# Side-chain swaps in a nanobody directed at a YlbF family regulator

The surface covered by the nanobody (VHH) was a mostly helical patch on a YlbF family regulator from Acidaminococcaceae. It was formed by two stretches that lie apart in sequence, and it mixed hydrophobic side chains with polar and acidic ones. All structures and outcomes described here came from prediction, not measurement, and real binding may differ.

Target sequence, possibly a single domain of the protein: MNVYDEMNNLCKAIKESHEYKVLVEAKGKLATDSSAESMVKDFLKQKQELEIAQYQGQKPDDAKVKKMQDLYNVLQLNPVAGEYIQAYIRFQMMFGDLSKTLSDTLKEVMD

Starting nanobody: QVQLQESGGGLVQAGGSLRLSCAASGNPVGLNAMGWYRQAPGKEREFVAAISIGGITLYADSVKGRFTISRDNAKNTVYLQMNSLKPEDTAVYYCASEGGRYWGQGTQVTVSS

Predicted complex (target, then binder):
Amino acid sequence: MNVYDEMNNLCKAIKESHEYKVLVEAKGKLATDSSAESMVKDFLKQKQELEIAQYQGQKPDDAKVKKMQDLYNVLQLNPVAGEYIQAYIRFQMMFGDLSKTLSDTLKEVMD
Amino acid sequence: QVQLQESGGGLVQAGGSLRLSCAASGNPVGLNAMGWYRQAPGKEREFVAAISIGGITLYADSVKGRFTISRDNAKNTVYLQMNSLKPEDTAVYYCASEGGRYWGQGTQVTVSS
């Protein structure tokens, strides 16, 4: 059993997953709508910043939460942007599960 | 449960302007973002513009710079100011909310050359 061979097999399985394929397709459609793509990137950046702050135990900034909700709501009216965001969230859920499994494996030897 | 009623459509010459209105009522959560779609004969309905309750706007590339979306939150009314109209803008315009789940009956916009 070779760790690098198994990593390659995992990467292949990720690329063959439903979540990855749907995300790639939706990303391609979004790339043809420059205004929507720019706003989606801003939304995802703000979502990430809030998630990092929450992970660090910080209180949510109400103004940032409201802006993120406003961005999300307007983007849901654009079908290409809405589809991408849903695909992104589903992929992130799957990847989060994989990351937790790796993290749990490493826990006993790395703090 | 959102009700949407469009108005302001009509016939206009190329280069002209129209202002569409959409009066909304019902569940306040469904009004957090509102927007406009349009459908030309024989074509799929397409996104035109949207605005959030906080004033964030998004436009389709084909209308950016010519159309302006705005809203009056006190009246639950959304407006679409359409300038520099082209024959390609001819369509039925639908007001929409809640991710496109609700929309009105539509208002016809016809742009003659």

Residues are numbered sequentially along each chain, not by an antibody scheme. At the outset, the binder's CDR2 lay across the target's Ser35, Met39, Asp70, Leu71, Leu77 and Asn78, while CDR1 met Asn73. In the binder's framework, Tyr37 and Phe47 engaged the target around Leu77, and Asp61 hydrogen-bonded to the target's Ser34 and Ser35. In each trial, a script made one swap in the parent, meaning the best binder found up to that point.

## 1. Ser52Ala

Ser52, in the binder's CDR2, rested against the target's Asp70. Predicted affinity following Ser52Ala turned out far lower than that of the parent. The variant could not be placed on the target with confidence. Alanine lacks only the hydroxyl of serine, and the contacts did not explain so large a response to so small a change.

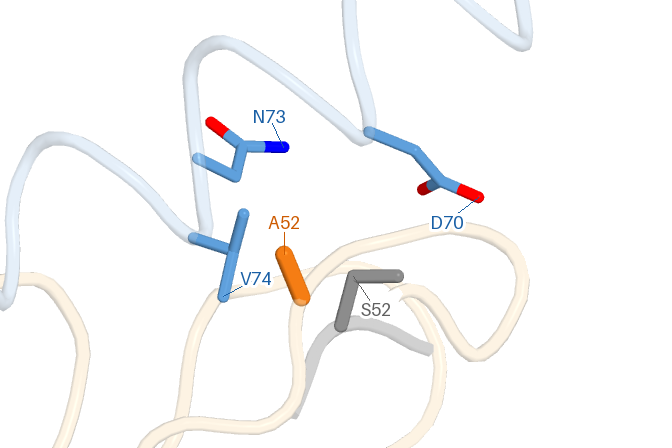
Ser52Ala superposed on the parent's pose near target Asp70, Asn73 and Val74, with the old side chain gray, the new one orange and target residues blue. Dashes in these pictures mark polar contacts in a single prediction; the text follows the consensus of the predictions, so the two can differ.

## 2. Ala33Arg

The methyl group of the binder's Ala33, in CDR1, packed against the target's Asn73. When Ala33Arg was introduced into the parent, modelled binding declined steeply. No reliable complex emerged, probably because a long, charged side chain could not be housed where the loop lay close to the target helix.

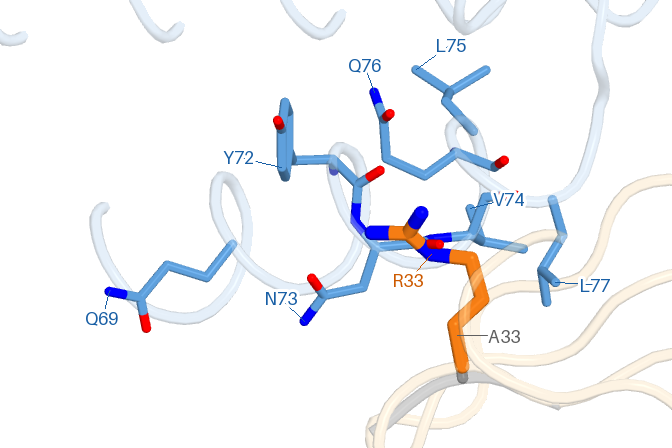
Ala33Arg superposed on the parent's pose beside target Gln69 and Tyr72 through Leu77.

## 3. Ile56Phe

Ile56, in the binder's CDR2, bridged the two stretches of the target by contacting Met39, Asp70 and Leu71. The computed outcome of Ile56Phe for target engagement was a large loss. The variant had no dependable binding geometry. Phenylalanine is also hydrophobic, so the likely difficulty was the shape of its broad, rigid ring.

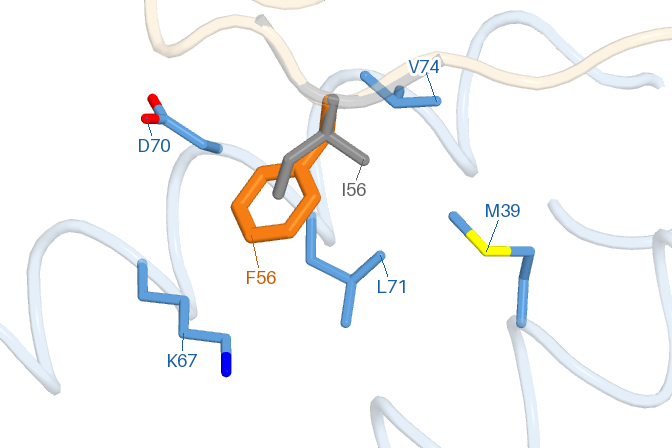
Ile56Phe with target Met39, Lys67, Asp70, Leu71 and Val74.

## 4. Ile56Leu

The same isoleucine, lying against the target's Met39, Asp70 and Leu71, was exchanged for its isomer. Affinity following Ile56Leu was predicted to be much lower. Leu56 held no consistent contact, the binder shifted, and its Asp61 lost the hydrogen bond to the target's Ser35. Leucine branches one carbon farther from the backbone, which suggested that the site distinguished shapes even at equal volume.

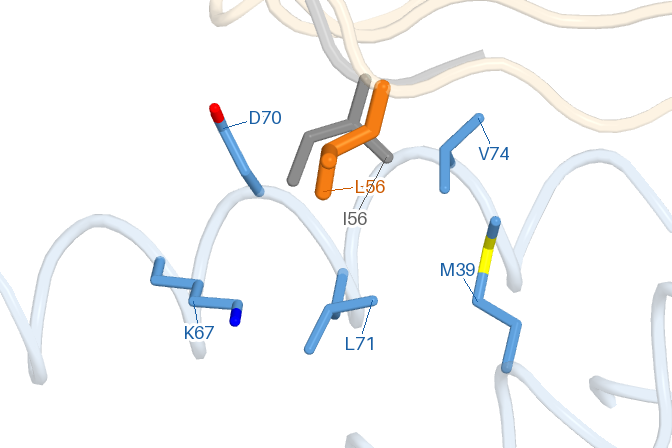
Ile56Leu among target Met39, Lys67, Asp70, Leu71 and Val74.

## 5. Leu58Val

The binder's Leu58, also in CDR2, lay against the target's Ser35, Met39 and Asn78. With Leu58Val in the parent, expected binding fell sharply. The position of the binder became uncertain. Valine is shorter and branches next to the backbone, so it may have been unable to span the gap to these residues.

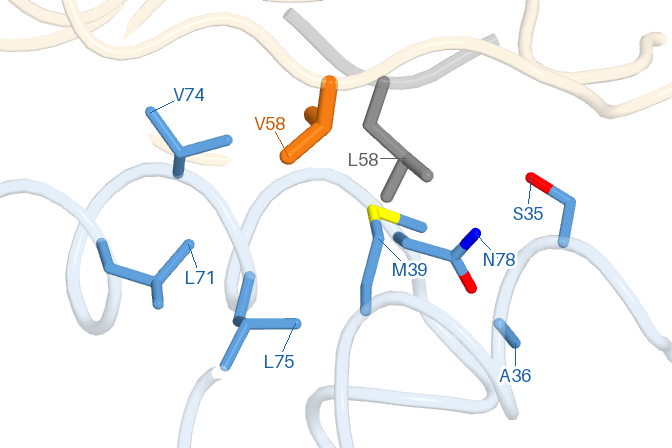
Leu58Val with target Ser35, Met39, Val74, Asn78 and their neighbours.

## 6. Ser52Met

Ser52Met put a long, flexible side chain in place of the binder serine that adjoined the target's Asp70. The predicted result for engagement was a severe loss. No convincing arrangement of the two proteins was found, plausibly because methionine needed more room than this close approach to the helix allowed.

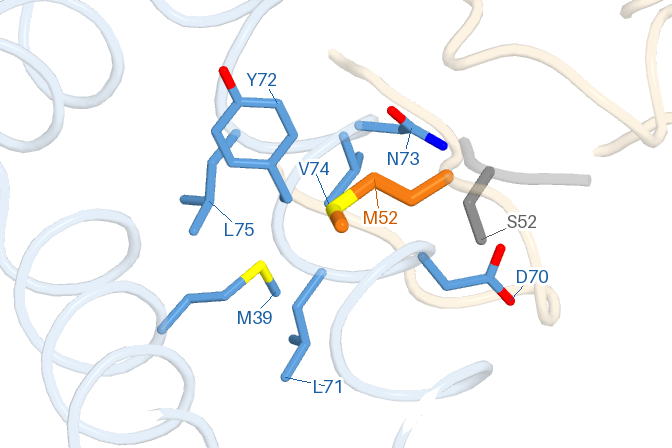
Ser52Met superposed on the parent's pose near target Met39 and Asp70 through Leu75.

## 7. Tyr59Glu

Tyr59, in the binder's CDR2, only grazed the target's Ser35. Computed affinity following Tyr59Glu turned out lower. Glu59 remained marginal to Ser35, and the binder's Asp61 gained a hydrogen bond to the backbone of the target's Ser34, so the contacts did not account for the decline. Added negative charge may have been unwelcome, since Asp61 already sat near the target's Asp33.

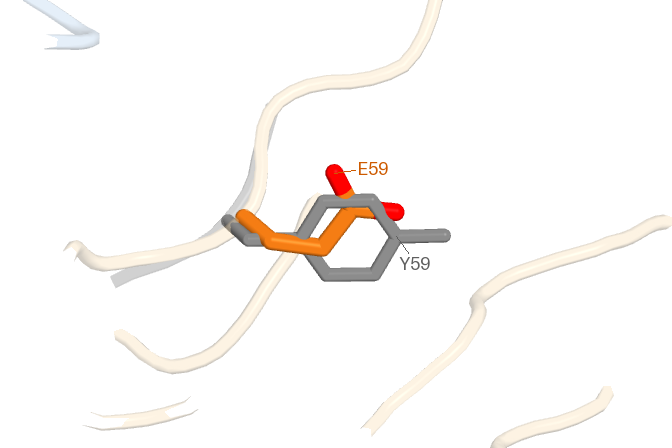
Tyr59Glu, with no target residue near enough to be drawn.

## 8. Arg101Lys

Arg101, in the binder's CDR3, had no persistent contact with the target. When Arg101Lys was introduced, predicted binding improved, and the variant became the new parent. Lys101 kept the positive charge and likewise stayed clear of the target. The contacts offered no explanation, and any benefit was presumably indirect.

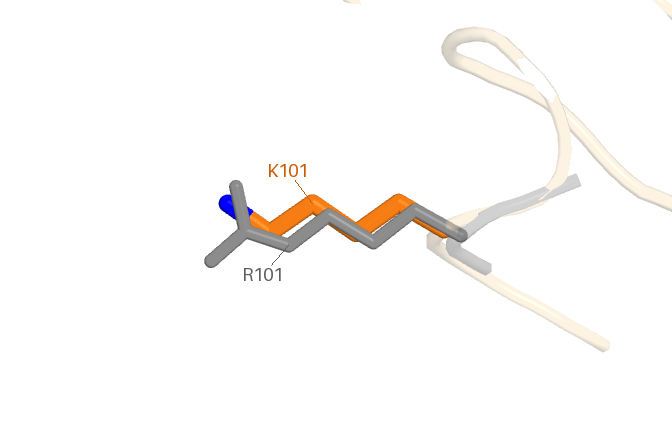
Arg101Lys, with no target residue within drawing range.

## 9. Ser52Ala

The binder's Ser52 still leaned on the target's Asp70 in the parent carrying Lys101. The modelled outcome of Ser52Ala on this background was a large loss. As before, the complex could not be predicted reliably, leaving no new contacts from which to infer a cause.

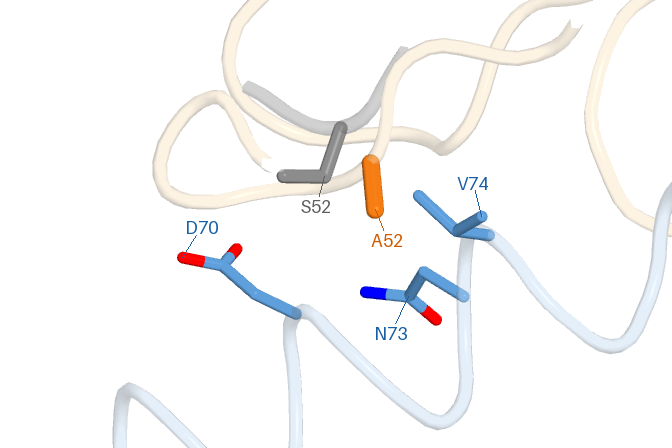
Ser52Ala superposed on the parent's pose beside target Asp70, Asn73 and Val74.

## 10. Ala33Arg

Ala33, the binder's contact with the target's Asn73, was also revisited in the Lys101 parent. Expected affinity following Ala33Arg turned out far lower. The variant again lacked a trustworthy placement, consistent with a shortage of space that a change in CDR3 had not relieved.

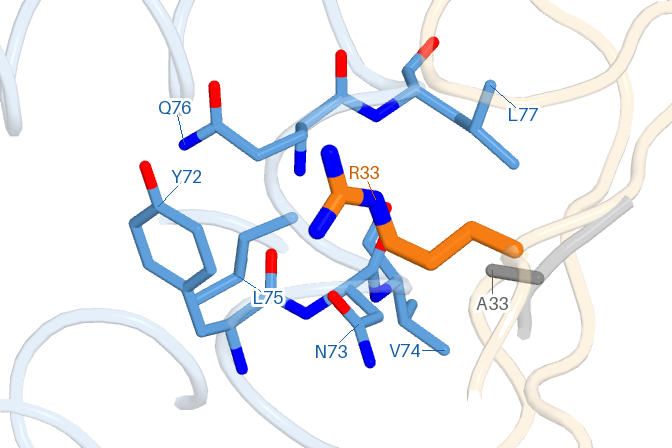
Ala33Arg superposed on the parent's pose along target Tyr72 through Leu77.

## 11. Gly35Leu

Gly35, in the binder's CDR1, lay just within reach of the target's Leu77. On introduction of Gly35Leu, computed binding declined markedly. No well-defined complex formed. Although two leucines can pack favorably, the absence of a side chain here may have provided the space that the target's Leu77 occupied.

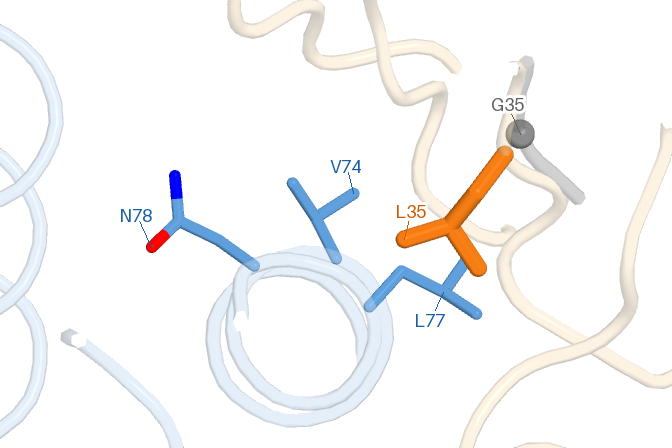
Gly35Leu superposed on the parent's pose near target Val74, Leu77 and Asn78.

## 12. Ile56Leu

In the current parent, the binder's Ile56 contacted the target's Val74 as well as Met39, Asp70 and Leu71. The predicted outcome of Ile56Leu was a heavy loss of engagement. Leu56 retained Asp70 and Leu71 but not Met39 or Val74, and the binder's Leu58 also parted from Val74. Moving the branch point apparently disturbed a hydrophobic cluster shared by both binder residues.

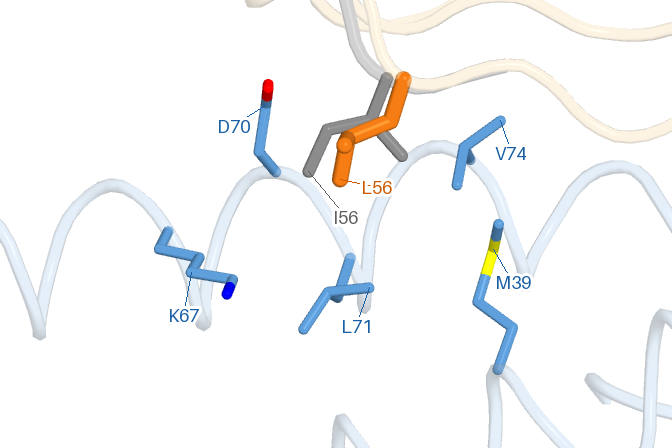
Ile56Leu beside target Met39, Lys67, Asp70, Leu71 and Val74.

## 13. Ala50Met

Ala50, in the binder's CDR2, sat against the target's Leu77. Modelled affinity following Ala50Met proved much lower, and the binding mode was left unresolved. Methionine suits a hydrophobic partner chemically, but it probably overfilled a space in which a methyl group already reached the leucine.

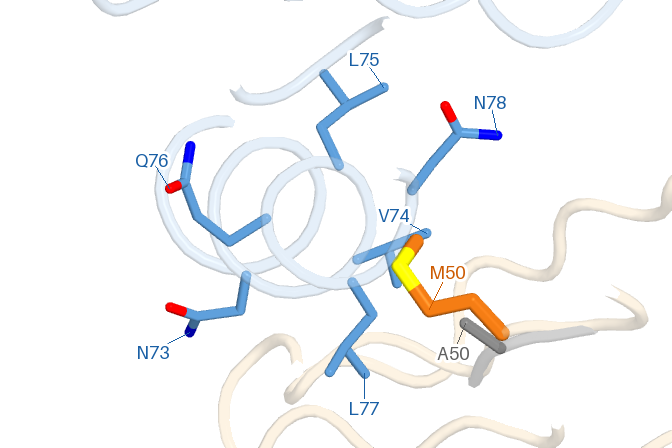
Ala50Met superposed on the parent's pose along target Asn73 through Asn78.

## 14. Ala33Thr

Ala33Thr modestly enlarged the binder side chain that met the target's Asn73. When it was introduced, predicted binding dropped steeply. No credible docking was obtained. Threonine could in principle hydrogen-bond to asparagine, but this result and those for arginine together suggested little room for anything beyond alanine.

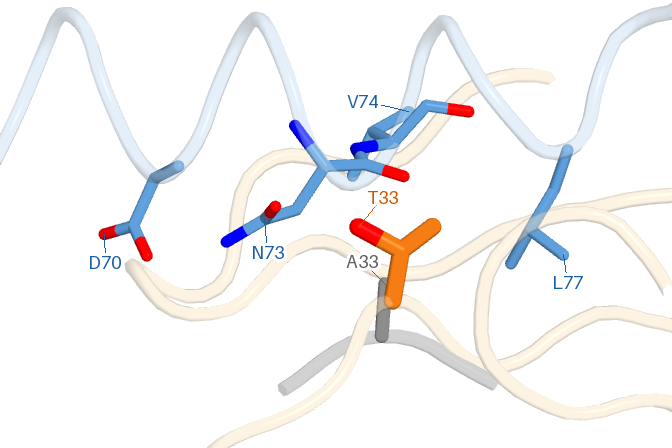
Ala33Thr superposed on the parent's pose near target Asp70, Asn73, Val74 and Leu77.

## 15. Leu58Asn

The parent's Leu58 packed against the target's Ser35, Met39, Val74 and Asn78. The computed outcome of Leu58Asn was a loss. Asn58 kept Met39 and formed a hydrogen bond to Asn78, and the binder's Ala33 picked up the target's Leu77. However, Asn58 gave up Ser35 and Val74, the binder's Ile56 lost Met39 and Val74, and its Asp61 no longer bonded to Ser35. Asparagine resembles leucine in outline, which may explain why it fared better than valine, but the new polar bond seemingly did not repay the lost packing.

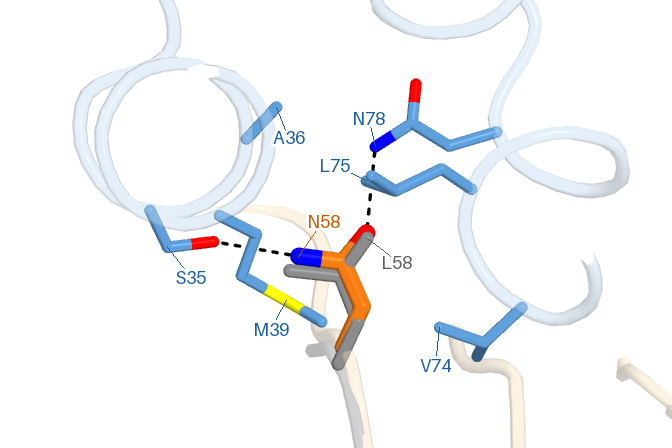
Leu58Asn with target Ser35, Met39, Val74, Asn78 and adjacent residues.

## 16. Ser97Gln

Ser97, in the binder's CDR3, brushed the target's Leu77. Affinity following Ser97Gln was expected to be far lower. The variant could not be positioned reliably. As with binder positions 35 and 50, a larger side chain may have intruded on the space around the target's Leu77.

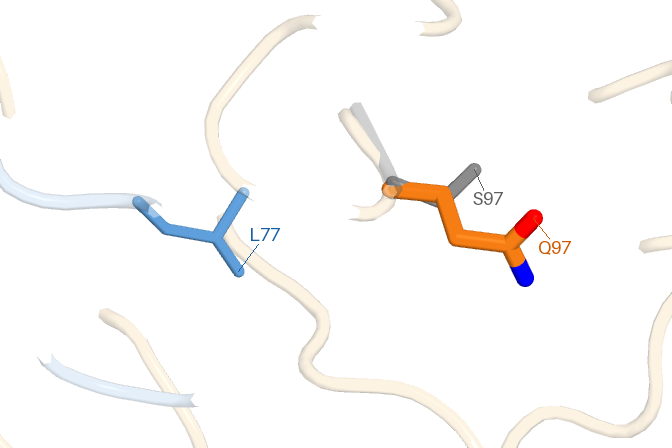
Ser97Gln superposed on the parent's pose next to target Leu77.

## 17. Val29Ser

Val29, in the binder's CDR1, made no lasting contact with the target. When Val29Ser was introduced, modelled binding improved, and the swap was carried forward with Lys101. Ser29 did not engage the target either, although the binder's distant Asp61 recovered a hydrogen bond to the target's Ser34. A small polar residue may have suited the loop better, but no local contact explained the gain.

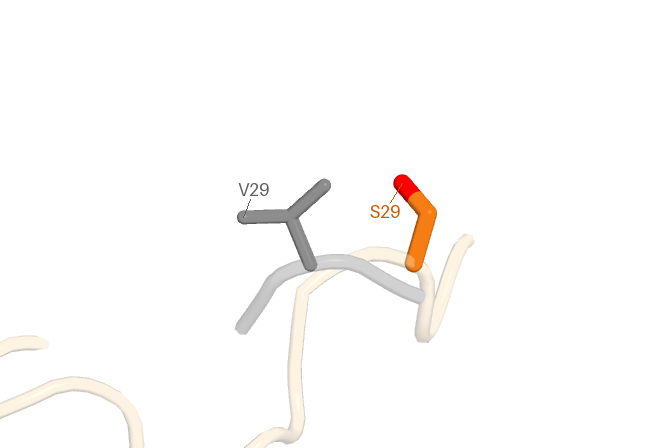
Val29Ser, with the old binder superposed on the new pose and no target residue near enough to be drawn.

## 18. Ser52Ala

In the parent carrying Ser29 and Lys101, the binder's Ser52 remained against the target's Asp70. The predicted outcome of Ser52Ala was essentially no change, and the parent was retained. Ala52 kept the Asp70 contact, while the binder's Ile56 lost the target's Val74. The hydroxyl thus appeared dispensable here. The earlier losses with this swap may have reflected parents whose modelled poses were more easily upset.

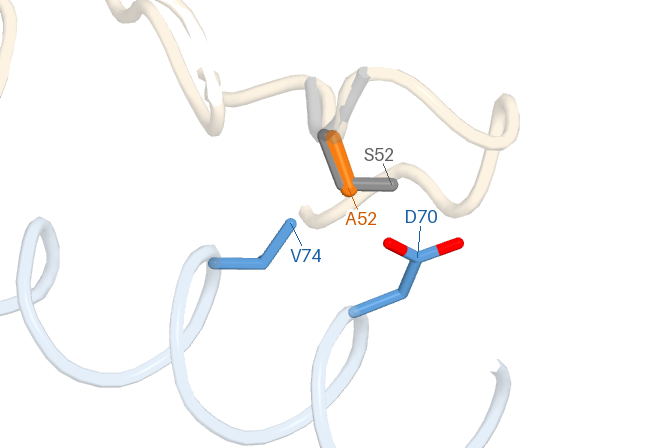
Ser52Ala with target Asp70 and Val74.

## 19. Ile56Ser

Ile56Ser shortened the binder side chain that packed against the target's Met39, Asp70, Leu71 and Val74. Computed affinity following the swap turned out lower. Ser56 only skimmed Lys67, Asp70, Leu71 and Val74, and the binder's Tyr37 stopped packing against the target's Leu77. Serine probably left the hydrophobic site underfilled. The loss was milder than with leucine or phenylalanine, although those were tested in different parents.

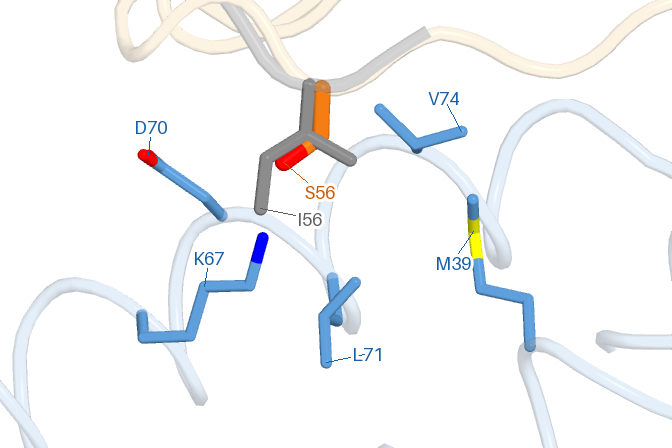
Ile56Ser with target Met39, Lys67, Asp70, Leu71 and Val74.

## What the predictions favored at this surface

The best design was Val29Ser + Arg101Lys. Its interface was modelled with confidence, and it was predicted to bind far better than the starting nanobody, although neither changed residue held a steady contact with the target.

Final nanobody: QVQLQESGGGLVQAGGSLRLSCAASGNPSGLNAMGWYRQAPGKEREFVAAISIGGITLYADSVKGRFTISRDNAKNTVYLQMNSLKPEDTAVYYCASEGGKYWGQGTQVTVSS

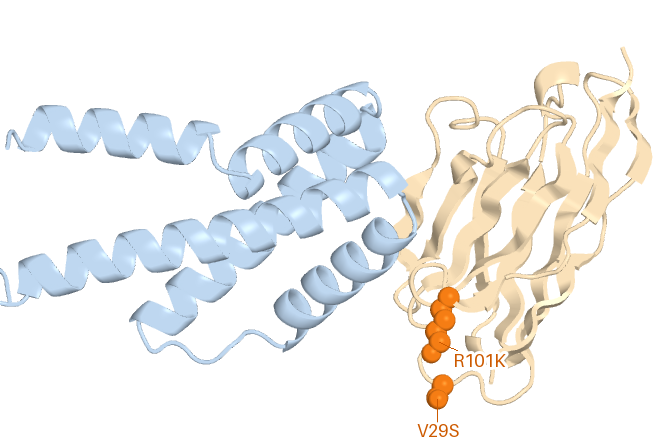
The final complex, with the target pale blue, the binder pale orange and the side chains that differ from the start shown as orange spheres.

The predictions favored aliphatic side chains of a particular shape over the target's Met39, Leu71 and Val74: isoleucine at binder position 56 and leucine at 58. Around the target's Leu77, they favored small residues at binder positions 35, 50 and 97, bordered by the aromatic Tyr37 and Phe47, with Tyr37 also hydrogen-bonding to the leucine's backbone. The target's Asn73, met by the binder's Asn32 and Ala33, appeared to call for a small side chain at position 33. Its Asp70 was best faced by serine at binder position 52, with alanine tolerated only in the final background. The binder's Asp61 supplied hydrogen bonds to the target's Ser34 and Ser35, although that position was never varied.

The changes disfavored by the predictions were added bulk at binder positions 33, 35, 50, 52 and 97, reshaped or polar side chains at 56 and 58, and glutamate at 59. The modelled gains came from leaving this close-fitting core intact and altering loop residues outside it.